Scientist: The target is a Zf-TFIIB domain-containing protein from Amycolatopsis: MWLVECPSFWDQGLVRPLVTESGTVVLRCDSCQAVWPTLADFEEMEWVEPDEPDWLVGAGVHVRPGTVRWASRPDVEAAGLGSLKWRALP

The starting binder is a nanobody: QLQLVESGGGLVQAGGSLRLSCTASGSAKLLGWFRQGPGKEREFVAVIMVKSDLTYYVDSVKGRFTISRDNAKNTLYLQMNSLKSEDTAVYYCAARESILTDTEDYWGKGTRVTVSS

Here is the predicted structure of the unmutated complex.
């Protein structure tokens, strides 16, 4: 599932929901490194590009490779994001 | 509709400096610069996130170019130092206002920068 095309100007990926190790749902581009820690950050076009060693995206949330997964419909609903206009992957 | 007007382009010798300005007719959440060199595709140069002032640059300009803005004047800047002949291009200001309600990209008409050796 995805929300919009990546807004970063240089990328054409899809912004998709990501479940982190802690269970927090964040938004991430599936093509570049951009992560939006919260919906408010996304609405303001305020992303981070996490990197080694911590892969930190804010508020103690980490997106280490191998510890994250793309969210399902139940995941986004449990995170309070179910009312957003989610689209099926192409 | 958001309008963007660039200025500050001109002829400069290699090693020199130039500052581009872009005046916006309204608010945006993402502001940036692109350029198109002779015979090349338009390429990303720099972006600034308006709320945080976080910036990103294409590798070829890191350490030489600085994007900034003056919120009170609705003006975006590109400070270009240590200019090289390969920086010769038409420079375009770009903006995005919103992502969740409707996403529109706005572009200026461009300002020409020529770097002579």
């Amino acid at each position: 599932m995805w929300l919009v095309e990546c807004p970063s100007f240089w990328d054409q990926g899809l912004v998709r929901p990501l479940v982190t190790e802690s269970g927090t749902v964040v938004l991430r581009c599936d093509s570049c490194q951009a992560v939006w820690p919260t919906l408010a950050d996304f609405e303001e076009m305020e992303w981070v590009e996490p990197d080694e060693p911590d892969w930190l995206v804010g508020a103690g949330v980490h997106v280490r490779p191998g510890t994250v997964r793309w969210a399902s419909r139940p995941d986004v609903e449990a995170a309070g994001l179910g009312s957003l206009k989610w689209r099926a992957l192409p | 509709q958001l309008q963007l007007v660039e200025s500050g382009g001109g002829l400069v010798q290699a090693g020199g400096s130039l500052r581009l300005s872009c005046t916006a007719s309204g608010s945006a959440k993402l502001l940036g610069w692109f350029r198109q060199g002779p015979g090349k595709e338009r390429e990303f140069v720099a972006v600034i996130m308006v709320k945080s002032d976080l910036t990103y640059y294409v590798d070829s300009v890191k350490g030489r170019f600085t994007i900034s803005r003056d919120n009170a004047k609705n003006t975006l800047y590109l400070q270009m130092n240590s200019l090289k002949s390969e920086d010769t291009a038409v420079y375009y200001c770009a903006a995005r206002e919103s992502i969740l309600t409707d996403t529109e990209d706005y572009w200026g008409k461009g300002t020409r920068v020529t770097v002579s050796s």

Where do they meet?

Colleague: Mostly on target loops, Val4 to Trp10 and Met45 to Glu49, plus the helical Phe42 to Glu44. The site mixes hydrophobic side chains with glutamates. Numbering is sequential along each chain, not an antibody scheme. Every structure and binding outcome here is computed, not measured.

Scientist: What does Met49→Gln + Ile99→Val in the binder do?

Colleague: It is predicted to improve binding and becomes the working design. Gln49 keeps methionine's contacts with target Glu46 and Trp47, and its amide adds a hydrogen bond to the Trp47 backbone. The smaller Val99 loses target Val4 but still meets Pro7, Phe42 and Met45. Neither substitution can be credited alone.

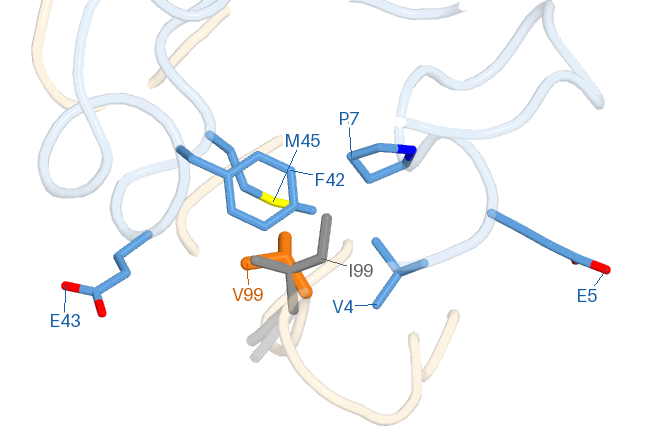
Ile99→Val near target Val4, Pro7, Phe42 and Met45, with the old side chain gray, the new one orange and target residues blue. Throughout, dashed lines are the polar contacts of just the one model drawn; the text goes by what most predictions agree on, which may be fewer bonds.

Scientist: And Gln49→Trp + Val99→Tyr?

Colleague: That mutant scores far below the working design. The model finds no reliable placement for it, so there are no new contacts to read. Two bulky rings may overfill the space glutamine and valine occupied.

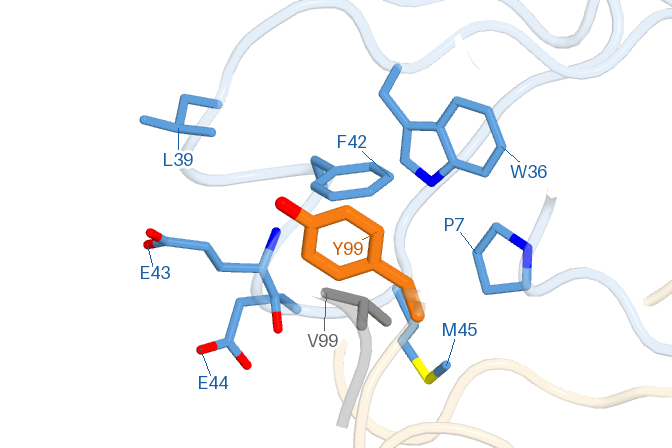
Val99→Tyr, overlaid on the earlier design's pose, near target Pro7, Phe42 and Met45.

Scientist: What about Tyr56→Trp + Arg96→Tyr?

Colleague: The calculation strongly disfavors it. Position 56 trades target Trp10 for Phe9, and its hydrogen bond moves from the Trp47 backbone to Glu49. Tyr96 touches target Trp10 instead of Phe9 and lacks arginine's hydrogen bond to the Pro7 backbone. Binder Val99 also leaves Pro7. Either substitution could be responsible.

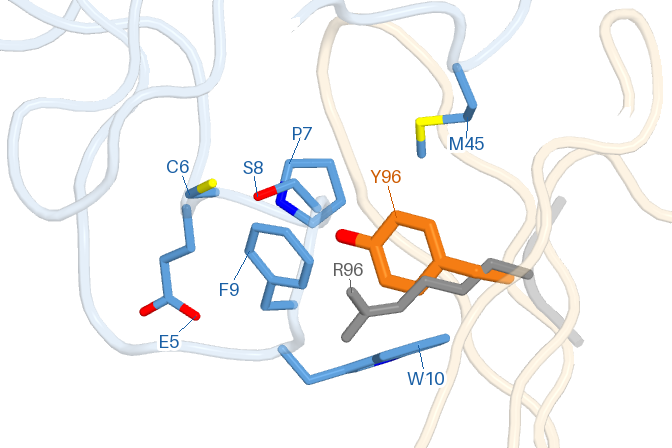
Arg96→Tyr beside target Pro7, Phe9, Trp10 and Met45.

Scientist: How does Arg96→Asp fare?

Colleague: It is predicted to weaken binding. Aspartate keeps only target Met45, losing Phe9 and Pro7, hydrogen bond included. It is probably too short, and its charge may suit this acidic target poorly.

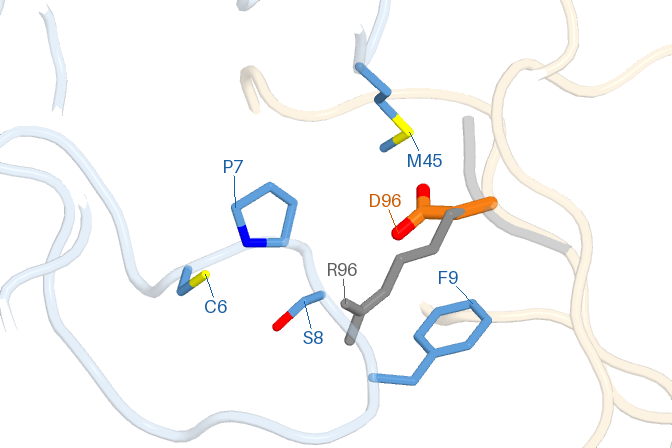
Arg96→Asp beside target Pro7, Phe9 and Met45.

Scientist: Ala94→Lys?

Colleague: It scores about level with the working design, so alanine stays. Both residues rest against target Phe9, and the longer lysine finds no new partner.

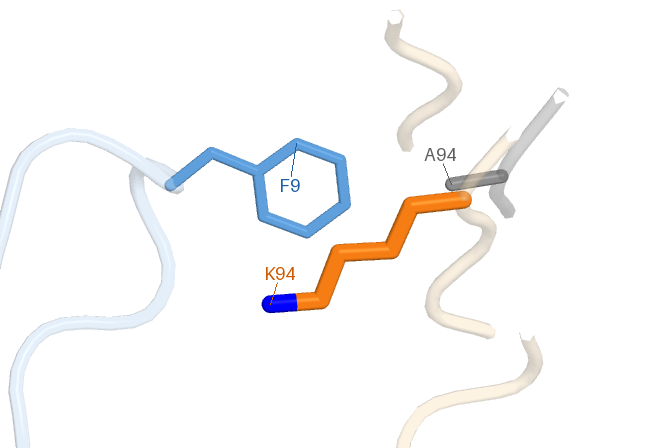
Ala94→Lys next to target Phe9.

Scientist: What happens with Tyr56→His?

Colleague: This mutant is more likely to bind, by the model, and is carried forward. Histidine keeps target Trp10, gives up Trp47 and hydrogen-bonds to Glu49, which tyrosine only touched. That bond may outweigh the losses, which also include binder Val47's contact with target Trp47 and binder Lys51's with Glu44.

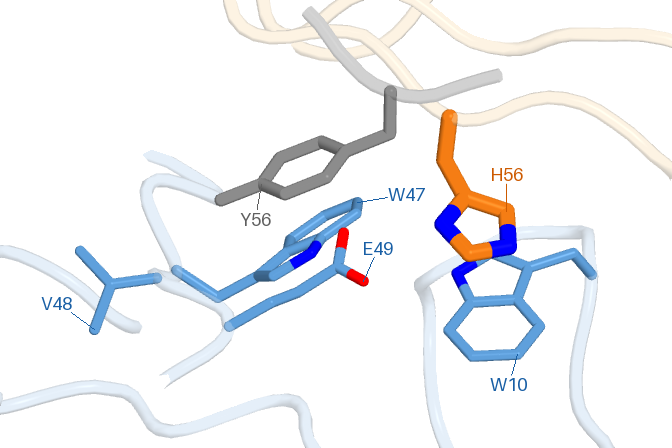
Tyr56→His among target Trp10, Trp47 and Glu49.

Scientist: And Arg96→Ala + Val99→Met?

Colleague: The pair is predicted to impair binding greatly. Ala96, like aspartate, retains only target Met45. Met99 keeps valine's partners and adds target Trp36. Losing arginine's reach to Pro7 and Phe9 plausibly hurts, though methionine's share is unknown.

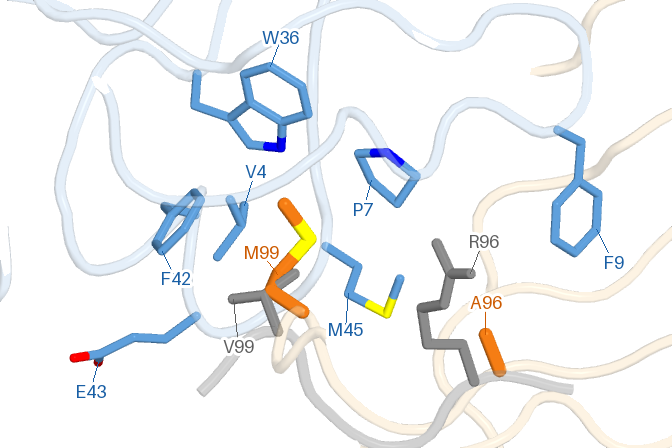
Arg96→Ala + Val99→Met with target Pro7, Phe9, Trp36, Phe42 and Met45.

Scientist: What does Gln49→Asn do?

Colleague: It scores far below the working design. One carbon shorter, the amide bonds to the target backbone at Glu44 and Met45 instead of Trp47. Binder Lys51 and Ser52 also lose their backbone hydrogen bonds to target Glu46, suggesting that the shorter reach shifts the neighboring loop.

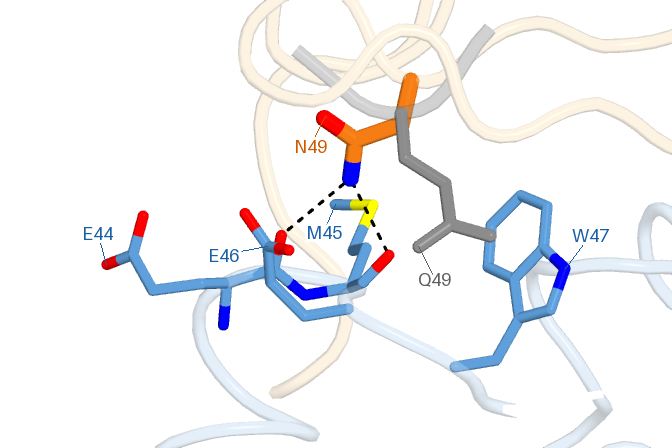
Gln49→Asn alongside target Glu44 through Trp47.

Scientist: And Gln49→Arg?

Colleague: The calculation disfavors it. Arginine keeps glutamine's contacts and adds a salt bridge to target Glu49, but binder His56 loses its hydrogen bond to that glutamate, and binder Lys29 its bond to the target Glu43 backbone. Arginine and histidine may be competing for one partner.

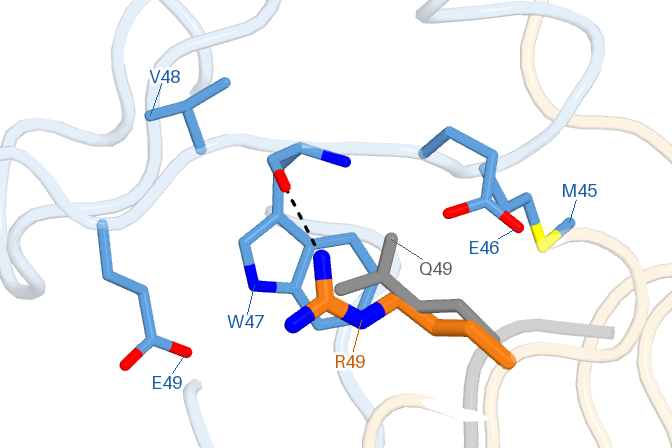
Gln49→Arg near target Glu46, Trp47 and Glu49.

Scientist: How about Leu100→Gly?

Colleague: Predicted binding is essentially unchanged, and leucine stays. Glycine loses target Glu43 and only grazes Val4, while binder His56 gains packing against target Glu49. Leucine's greasy contact with a glutamate seems to contribute little.

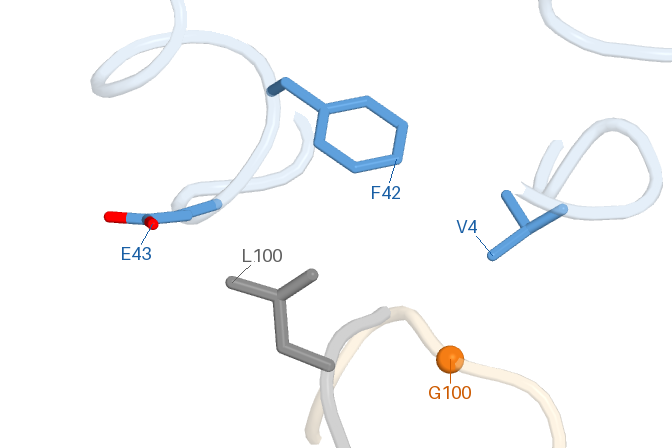
Leu100→Gly near target Val4, Phe42 and Glu43.

Scientist: Gly32→Leu?

Colleague: That mutant is less likely to bind, by the model. Leucine presses on target Phe9, which glycine hardly reached. Binder Asp105 also gains contact with that ring, but binder Val47 and Ala94 lose it. Glycine probably leaves room for Phe9 to settle.

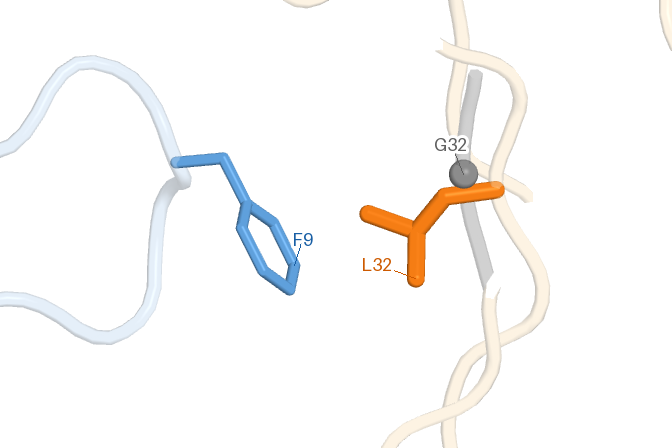
Gly32→Leu next to target Phe9.

Scientist: What about Leu30→Pro + Leu100→Gln?

Colleague: It is strongly disfavored by the calculation, with no trustworthy bound arrangement. Leu30 lay against target Ser8, Phe9, Met45 and Trp47, and Leu100 against Glu43. Proline might disrupt that broad contact or bend the loop, but the two effects cannot be separated.

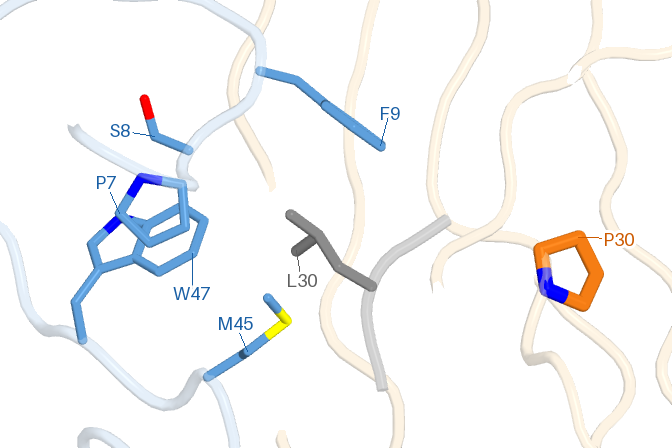
Leu30→Pro, overlaid on the earlier design's pose, near target Phe9, Met45 and Trp47.

Scientist: And Leu100→Tyr?

Colleague: It scores above the working design and replaces it. Where leucine simply touched target Glu43, tyrosine forms a hydrogen bond. A donor probably suits that acidic residue better than a hydrocarbon does.

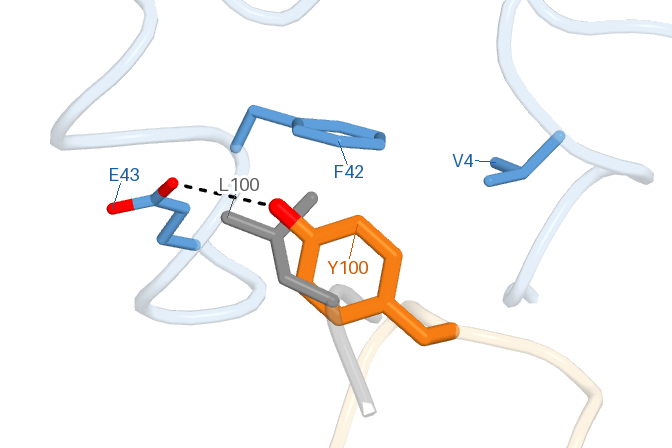
Leu100→Tyr near target Val4, Phe42 and Glu43.

Scientist: What does Val50→Ala do?

Colleague: The prediction hardly moves, so valine remains. Either residue only brushes target Glu46, leaving little contact to gain or lose.

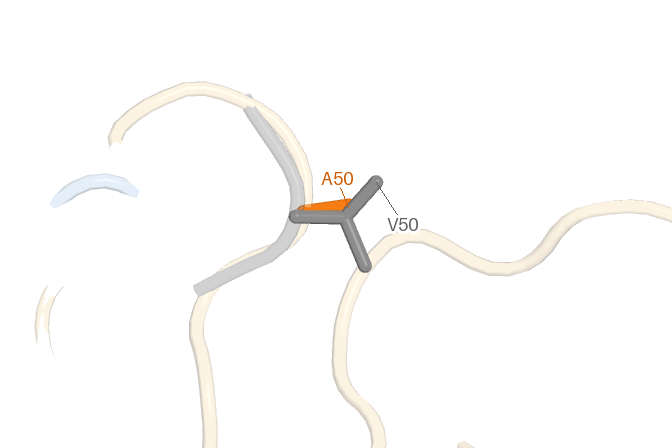
Val50→Ala, with no target residue near enough to draw.

Scientist: Lys29→Tyr + Ala95→Trp?

Colleague: Together they are predicted to weaken binding. Tyr29 still touches target Glu44 and Met45, but loses lysine's salt bridge to Glu44 and hydrogen bond to the Glu43 backbone. Trp95, like alanine, scarcely meets target Phe9. Binder Lys51 picks up a salt bridge to Glu44, apparently without compensating. The lost lysine is a plausible cause, though tryptophan's bulk may matter too.

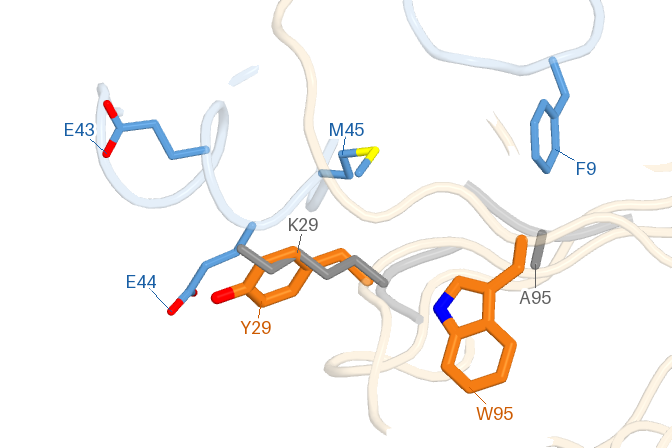
Lys29→Tyr + Ala95→Trp with target Phe9, Glu43, Glu44 and Met45.

Scientist: How does Leu30→Asp fare?

Colleague: By the model, it is far less likely to bind. Aspartate keeps target Met45 and hydrogen-bonds to Trp47, but loses leucine's packing against Phe9 and Trp47. New hydrogen bonds appear elsewhere, while binder Lys51 and Ser52 lose their backbone bonds to target Glu46. Burying a charge in this hydrophobic patch is probably costly.

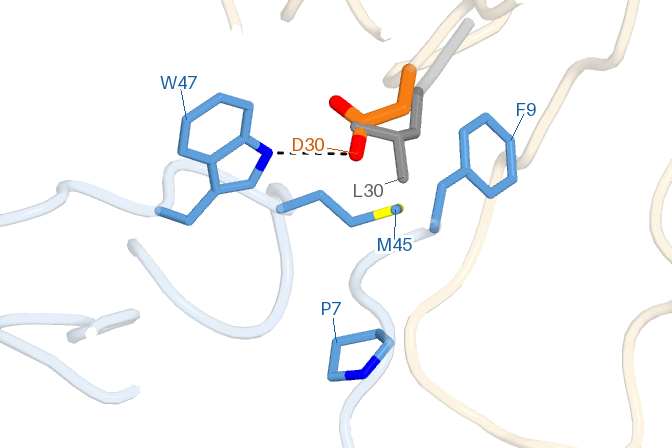
Leu30→Asp among target Pro7, Phe9, Met45 and Trp47.

Scientist: And His56→Val?

Colleague: It is predicted to impair binding. Valine keeps target Trp10 but loses Glu49, to which its side chain cannot hydrogen-bond. Extra packing elsewhere doesn't make up the difference, supporting the idea that histidine's bond matters.

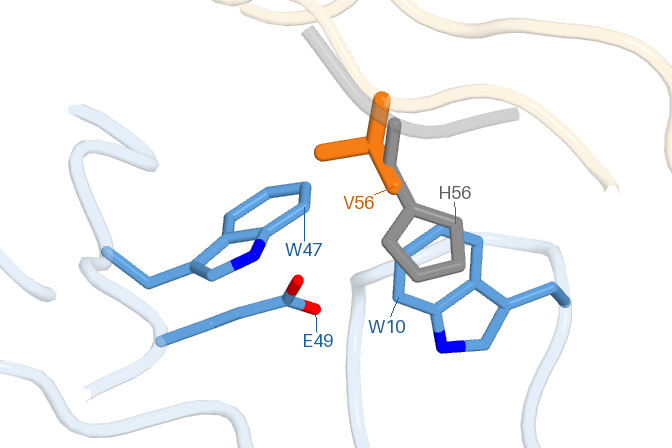
His56→Val among target Trp10, Trp47 and Glu49.

Scientist: Which design comes out best overall?

Colleague: The one carrying Met49→Gln + Tyr56→His + Ile99→Val + Leu100→Tyr. It scores far above the start, and its interface is predicted with confidence: QLQLVESGGGLVQAGGSLRLSCTASGSAKLLGWFRQGPGKEREFVAVIQVKSDLTHYVDSVKGRFTISRDNAKNTLYLQMNSLKSEDTAVYYCAARESVYTDTEDYWGKGTRVTVSS

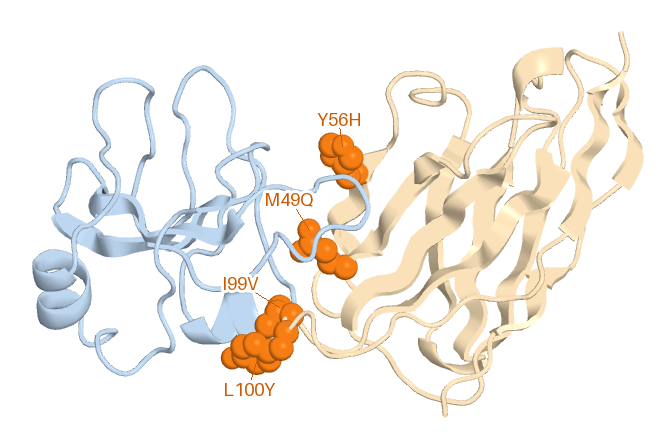
The final complex, with the target pale blue, the binder pale orange and side chains that differ from the start as orange spheres.

Scientist: So what does this target want from a binder?

Colleague: The predictions favor a hydrophobic center with well-placed polar contacts around it. Binder Leu30, Phe34, Phe44, Val47 and Ala94 surround target Phe9, with Gly32 apparently leaving it room, while binder Val99 covers target Pro7, Phe42 and Met45. Long hydrogen-bonding side chains, binder Arg96 and Gln49, reach the target backbone at Pro7 and Trp47. The target's glutamates take donors or positive charge: Glu43 pairs with binder Tyr100, Glu44 with Lys29, Glu46 with Ser52 and the Lys51 backbone, and Glu49 with His56.

Binder positions 50 and 94 tolerate the substitutions tried. The predictions disfavor shortening 49 or 96, putting an acid at 30, adding bulk at 32, removing the donor at 56, and adding a salt bridge at the expense of existing hydrogen bonds.